# Binding the helix and strand surface of a PadR family regulator

A tyrosine sits on a helix in the middle of this site, offering a binder both an aromatic ring and a hydroxyl group. Around it lie more tyrosines, a glutamate and a run of lysines and arginines. The target is a DNA-binding transcriptional regulator of the PadR family from Cytophagales, and the binder is a helical miniprotein of 84 residues. All structures and outcomes here are computed, so experiments could tell a different story.

Target sequence: MYIRFMNSTELLKGTLTTILLKLLDENGKMYGYELTQKVKELSDNKILIKEGSLYPALHKLLSDGLVEVETVNVGKRIRKYYSITKQGQERKIALYNELSEFIKTIQHIVFPHQKASFL

Starting binder sequence: SKLEKEIEKELKEIKKILKELEKKAGKKYKDEVFEYRMDYSEDVMDYELAKKNGKEESMKELLKYLKSFKKALKELLKKVEKEN

Predicted starting complex, target first:
């Protein structure tokens, strides 16, 4: 039996913006709660992105022009929906390649005798 | 500044209400309360960015929104306490 725990914020930090761009590209505009629920669903309840990690990552993507935000009135509340920009779609592809190369590098360092490629 | 202190007061009060809701709401309201916690965390970040960048008009709009948000949270807390 194998058990995977992805509760470490350090492991998540390196991939969070890539995950967010993927979700926004695939699902259209989403707000913060939806993003956390989608990651939880896709990870079989193993990953819960905490608000202290989520919103700094969204702000970085917004500042870099990779996502944009729309403010919507929902009853008495204001809700912000995030969506991927064209620049974000292009950056997503580059981030996939960077992540793939990083994983290969870490695999070689940590498991130097393992022959199989997972990517 | 006076505007910054007023916003910070509202955020502190909202956080307190959210802590009470998280303690008292039970399964019926759990997802709704968590959604509001996420909204609160976004508001905190919006404030810190507006403060850093000197965006006074954004802070004024945020203050109006926070007062409305606080009112909605107080109404929910009353409902939760009545049902308990």
């Amino acid at each position: 039996m194998y058990i995977r725990f992805m509760n470490s914020t350090e492991l998540l930090k390196g991939t969070l913006t890539t995950i967010l761009l993927k979700l926004l590209d695939e699902n259209g505009k989403m707000y913060g709660y939806e993003l956390t629920q989608k990651v939880k669903e896709l990870s079989d309840n193993k990953i819960l992105i905490k608000e202290g990690s989520l919103y700094p990552a969204l702000h970085k993507l917004l500042s870099d022009g990779l996502v944009e935000v729309e403010t919507v009135n929902v009853g008495k509340r204001i809700r912000k929906y995030y969506s991927i920009t064209k620049q974000g779609q292009e950056r997503k592809i580059a981030l996939y390649n960077e992540l793939s190369e990083f994983i290969k590098t870490i695999q070689h360092i940590v498991f130097p005798h393992q022959k199989a490629s997972f990517l | 500044s006076k505007l910054e202190k007023e916003i910070e007061k509202e955020l502190k009060e909202i956080k307190k209400i959210l802590k009470e809701l998280e303690k008292k709401a039970g399964k019926k309201y759990k997802d709704e309360v968590f959604e509001y916690r996420m909204d609160y965390s976004e508001d905190v970040m919006d404030y810190e960015l507006a403060k850093k960048n000197g965006k006074e008009e954004s802070m004024k709009e945020l203050l109006k929104y926070l007062k409305s948000f606080k009112k909605a949270l107080k109404e929910l807390l009353k409902k939760v306490e009545k049902e308990n």

The central tyrosine is target Y55, which shares a helical surface with target Y33, T36, E51, P56 and H59. Beside this surface is a basic patch, formed by target K76 in a loop and target R77, R79 and K80 on a strand. Binder helix 2 spans both regions, while helix 3 meets the basic patch.

Each variant is made from the reference, the best design so far, and compared with it. Target residues are always labelled as such, and all others belong to the binder.

## Around the basic patch

The first variant, Y36->K in helix 2, ranks about level with the starting design. The tyrosine rests against target R77, whereas the lysine finds no lasting partner. Nearby, R37 comes into contact with target E51, and E35 stops packing against target Y31. The ring at position 36 appears dispensable, but with no gain the reference stays as it is.

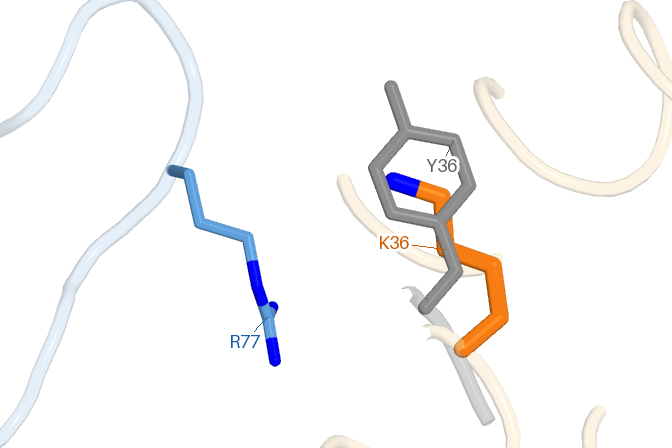
Y36->K beside target R77, with the old side chain in gray, the new one in orange and the target in blue. Dashes in these pictures mark polar contacts in a single prediction; only those that persist from model to model count as bonds in the text.

With Y36->S, the ranking again hardly moves. The serine hydrogen bonds to target R77 in place of the ring contact, and E75 picks up a salt bridge to target K76. Position 36 evidently accepts side chains of very different size.

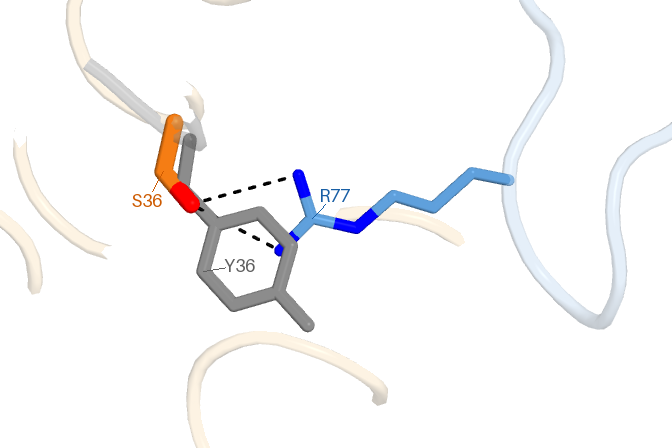
Y36->S shown with target R77.

Reversing a charge in helix 3 with E75->K is computed to be neutral. The glutamate only grazes target K76, and the lysine makes no consistent contact. A flexible side chain at the rim can probably turn away from a like charge at little cost.

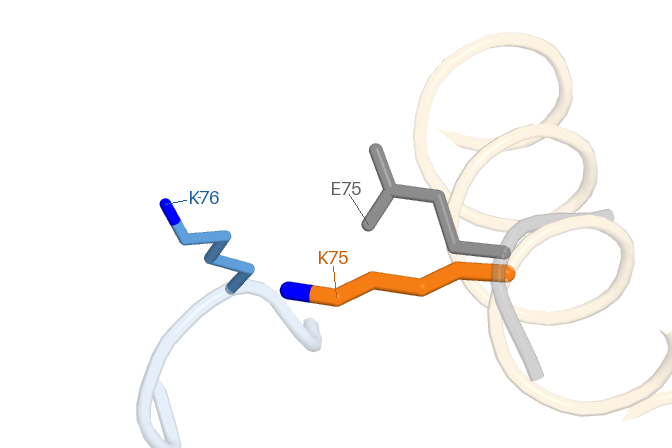
E75->K and target K76.

The combination D31->N/Y36->F/D46->Q, all in helix 2, ranks worse. In the reference, D31 brushes target Y33, Y36 lies against target R77, and D46 forms a salt bridge with target K80. The variant cannot be placed reliably on the target, so its contacts are unknown. Removing negative charge opposite a basic surface is a plausible cause, although no single substitution can be blamed.

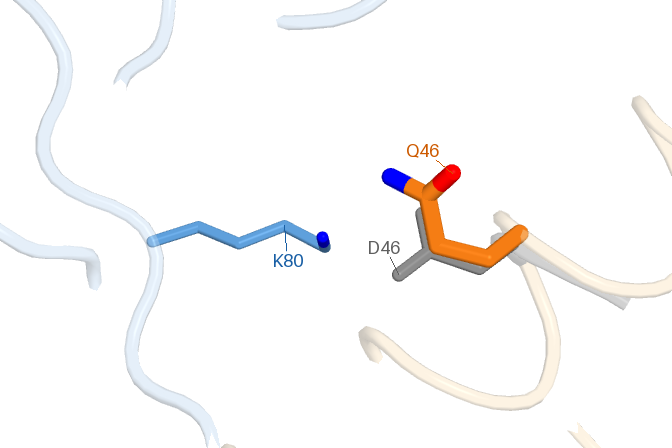
The D46->Q substitution with target K80.

## Across the target's helices

F34->E in helix 2 is computed to be favorable, and this variant becomes the reference. Both side chains pack against target Y33, so that contact does not require a ring. Elsewhere, E75 gains a salt bridge to target K76, while S41 loses touch with target Y55. Added negative charge may suit this basic site, but the local contacts do not settle the reason.

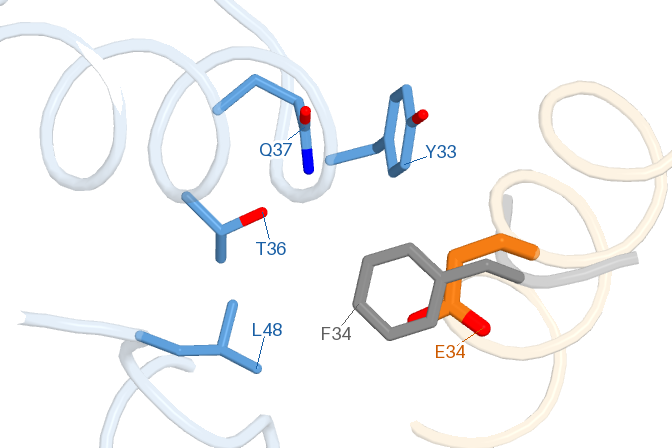
F34->E among target Y33, T36, Q37 and L48.

Further along helix 2, M45->F ranks better and is carried forward with E34. In the reference, the methionine lies against target Y55 and P56. The phenylalanine keeps those contacts and also reaches target H59, although M38 gives up its contact with target T36. Tyrosine, proline and histidine all present rings, and a flat, rigid aromatic side chain probably covers them better than a flexible methionine does.

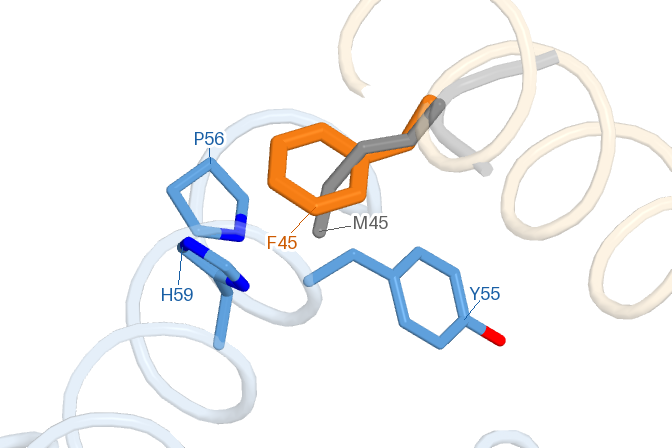
M45->F facing target Y55, P56 and H59.

## Between the strand and the helices

Taken together, I14->A/D39->E/S68->M are computed to be unfavorable. D39 in helix 2 packs against target R77 and forms salt bridges with target R77 and R79, whereas the longer glutamate keeps only the bridge to target R77. In helix 3, S68 hydrogen bonds to the backbone of target K76, a residue that the methionine merely skims. E35 also loses its packing against target R79.

Position 14 in helix 1 has no regular target contact in either design, though a smaller side chain could loosen the binder's own fold. The lost polar contacts may explain the result, but the effects cannot be separated here.

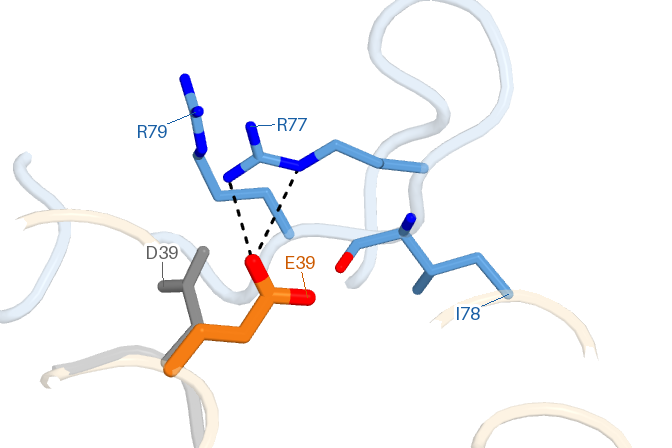
D39->E alongside target R77, I78 and R79.

The single substitution M38->K ranks far worse. This methionine, in the middle of helix 2, nestles among target Y33, E51 and Y55. The lysine still touches target Y33 and E51, keeps the backbone hydrogen bond to target Y55, and even adds a salt bridge to target E51. However, the packing against target Y55 disappears, as does the hydrogen bond from Y65 to the backbone of target I78. Like charges also approach each other, E34 near target E51 and K71 near target K76.

Burying a charged group means stripping away its water. The likely lesson is that a new salt bridge does not repay this cost in a pocket lined with aromatic rings.

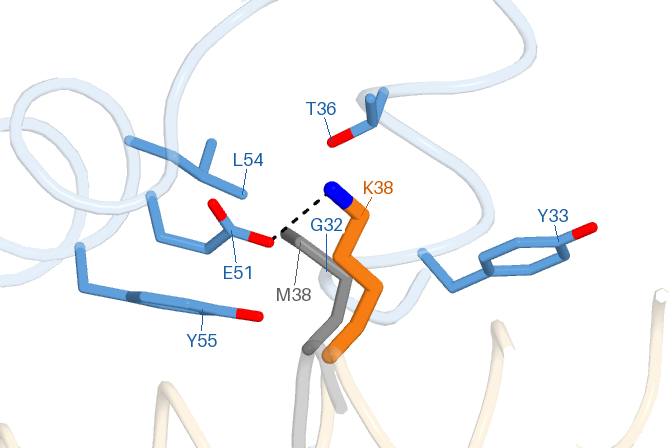
M38->K surrounded by target G32, Y33, T36, E51, L54 and Y55.

## Near the target's lysines

Shortening an acid with E75->D leaves the ranking essentially unchanged, and the reference is retained. Either side chain forms a salt bridge with target K76, so length seems unimportant here. E34 moves close to the like charge of target E51 without an evident net penalty.

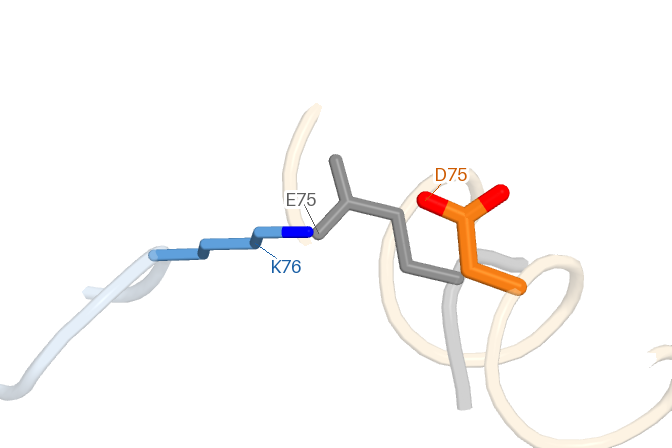
E75->D next to target K76.

The same shortening in helix 2, E42->D, is computed to be strongly unfavorable. The glutamate lies along target Y55 and K80 and hydrogen bonds to target Y82. The aspartate keeps the contacts with target Y55 and Y82 and adds a hydrogen bond to target H59, but no longer packs against target K80.

The effects spread along the interface. New contacts link M38 to target T36, S41 to target Y55 and, through a salt bridge, D43 to target K80. Meanwhile E35 stops packing against target R79, M38 leaves target E51, and Y65 loses its hydrogen bond to target I78. One reading is that the binder must shift for the shorter acid to reach its partner, spoiling the fit elsewhere.

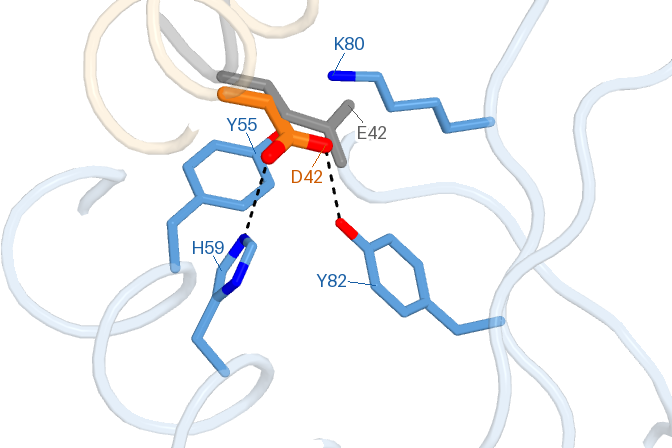
E42->D with target Y55, H59, K80 and Y82.

## The rim and the flanks of helix 2

E61->I in helix 3 makes no appreciable difference to the ranking. Neither side chain holds a contact with the target, which probably explains why so large a change in chemistry has so little effect.

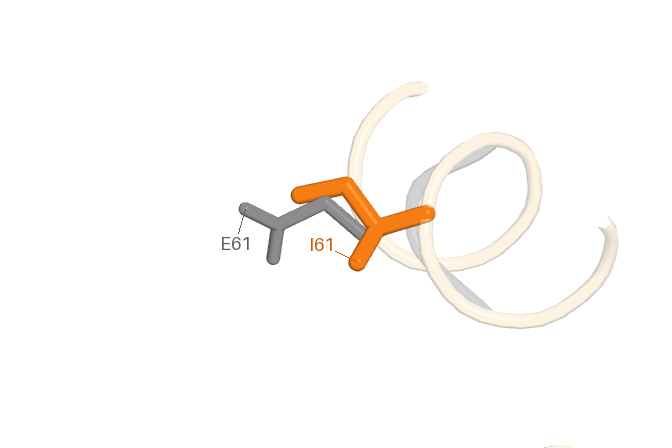
E61->I, with no target residue near enough to draw.

The variant L49->V ranks on a par with the reference. At this end of helix 2, both leucine and valine rest against target H59, and the smaller hydrophobic group appears sufficient. The reference keeps its leucine.

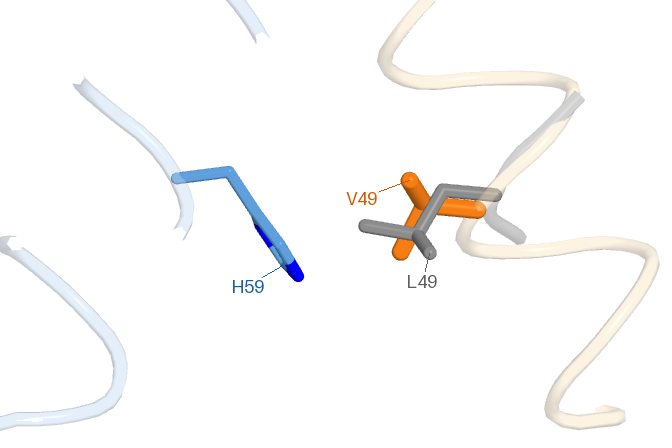
L49->V beside target H59.

Removing a charge with E75->L is also computed to be neutral. The salt bridge to target K76 gives way to a glancing contact. Since acidic, basic and hydrophobic residues have all fared alike here, this bridge probably contributes little, as is common for ion pairs exposed to water.

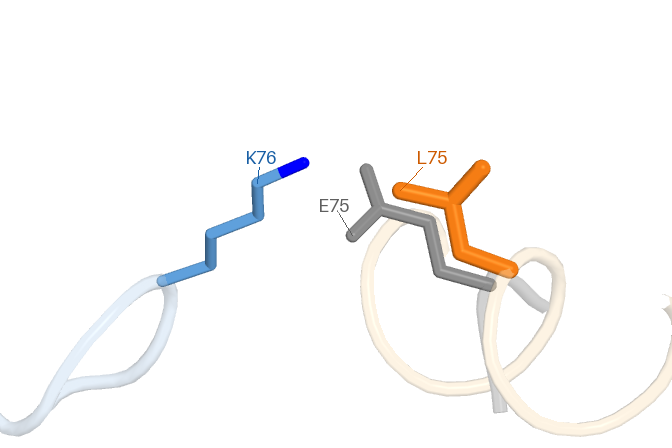
E75->L near target K76.

Y36->I/S41->A/E75->D ranks better, and all three substitutions enter the reference. The isoleucine takes over the packing against target R77. The alanine stays against target E51 but cannot make the serine's hydrogen bond to it, and D75 has no stable target partner in this variant.

E75->D alone is neutral, which points toward the helix 2 substitutions or the combination. Alanine favors a helix more than serine does and might steady this segment. The contacts themselves do not explain the gain, and neither helix 2 substitution is tested alone.

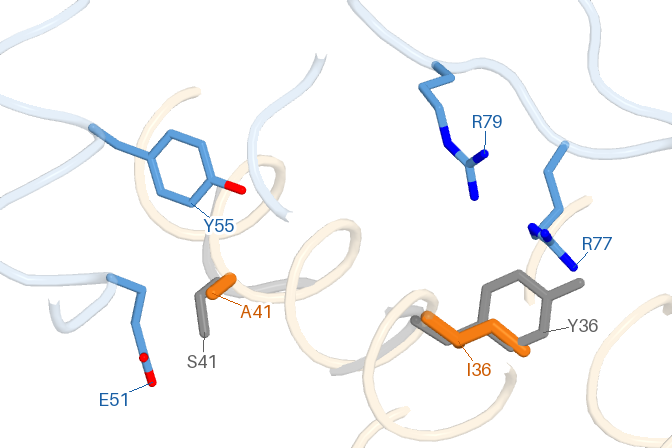
S41->A and Y36->I with target E51, Y55, R77 and R79.

## The middle of helix 2

On its own, D39->E ranks about the same as the new reference and is not kept. The aspartate pairs with target R79, while the glutamate pairs with target R77. In addition, A72 meets target R77, and D75 forms a salt bridge with target K76. Either acid seems to serve, suggesting that the earlier setback involving D39->E owes more to I14->A, S68->M or the combination, though the reference has since changed.

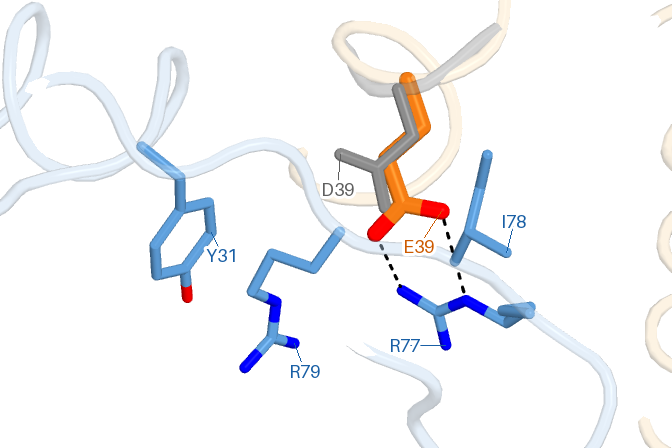
D39->E among target Y31, R77, I78 and R79.

The hydrophobic set E34->L/A41->M/E42->I ranks far worse. In the reference, E34 touches target Y33, A41 sits against target E51, and E42 lies across target Y55 and K80 while hydrogen bonding to target Y82. No trustworthy arrangement of the complex emerges for the variant. Isoleucine cannot make that hydrogen bond, and position 42 is already sensitive to shortening, so it is a reasonable suspect. Crowding by M41 or loss of the charge at position 34 could also contribute.

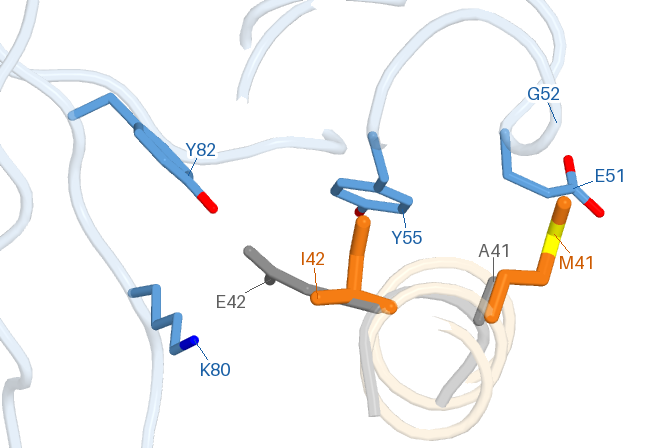
E42->I and A41->M, laid onto the reference pose, with target E51, G52, Y55, K80 and Y82.

## The binder's loop and the start of helix 2

The loop substitution G26->S is computed to be neither favorable nor unfavorable. Neither residue engages the target in a sustained way, and the loop apparently accommodates a small side chain. Glycine stays in the reference.

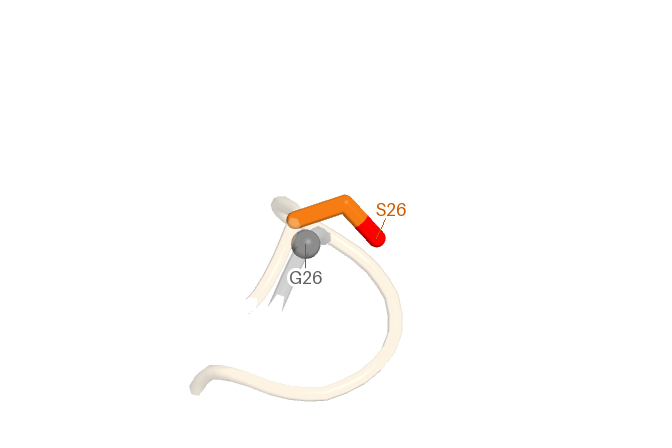
G26->S, with no target residue close enough to show.

D31->L/E35->I/F69->Y ranks worse than the reference. The leucine packs against target Y33, which the aspartate only brushes, and E34 gains a hydrogen bond to the same residue. In helix 3, either ring at position 69 lies against target R77.

The contact losses are at position 35. Isoleucine still touches target Y33, but lacks the glutamate's packing and hydrogen bond with target Y31 and its salt bridge with target R79. Losing this network probably outweighs the added contacts, although E35->I is not tested alone.

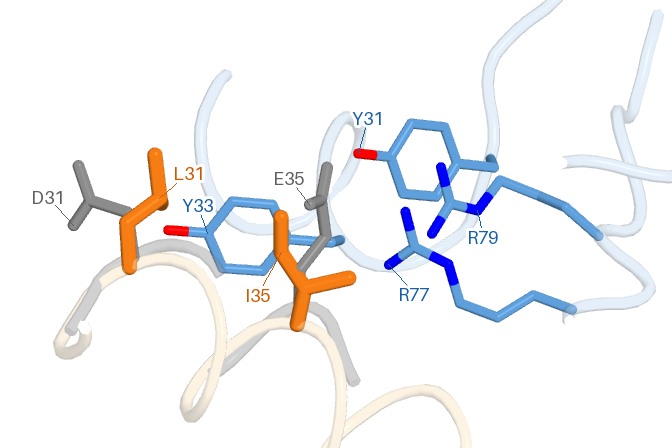
E35->I and D31->L with target Y31, Y33, R77 and R79.

## The interface as a whole

The best design overall carries F34->E/Y36->I/S41->A/M45->F/E75->D. It ranks far better than the start, and its interface is predicted with confidence.

Final binder sequence: SKLEKEIEKELKEIKKILKELEKKAGKKYKDEVEEIRMDYAEDVFDYELAKKNGKEESMKELLKYLKSFKKALKDLLKKVEKEN

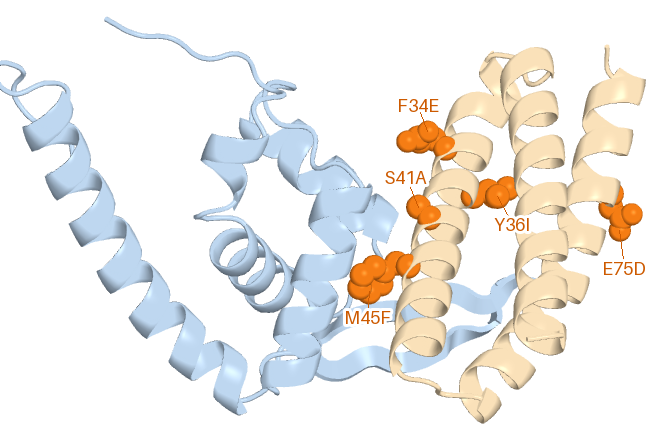
The final complex, with the target in pale blue, the binder in pale orange and side chains that differ from the start as orange spheres.

The predictions favor a helix that surrounds target Y55 with methionine at position 38, glutamate at 42 and phenylalanine at 45. Single substitutions support each choice. They suggest an uncharged, hydrophobic side chain for the pocket beside target Y33, an acid long enough to lie along target K80 while reaching target Y82, and a ring to cover target P56 and H59.

Around this core, the predictions favor acids. Glutamate is preferred to phenylalanine at 34, and either acid serves at 39. Keeping E35 and D46 also looks prudent, as does keeping S68, although that evidence comes from combined substitutions. The same caution applies to the favored pairing of isoleucine at 36 with alanine at 41. In helix 3, Y65 and F69 supply modelled packing against the target's strand, while positions 26, 49, 61 and 75 tolerate the substitutions tried.

The changes to avoid, according to these predictions, are lysine at 38, a shorter acid at 42, and combinations that trade the hydrogen-bonding glutamates at 35 or 42 for hydrophobic side chains.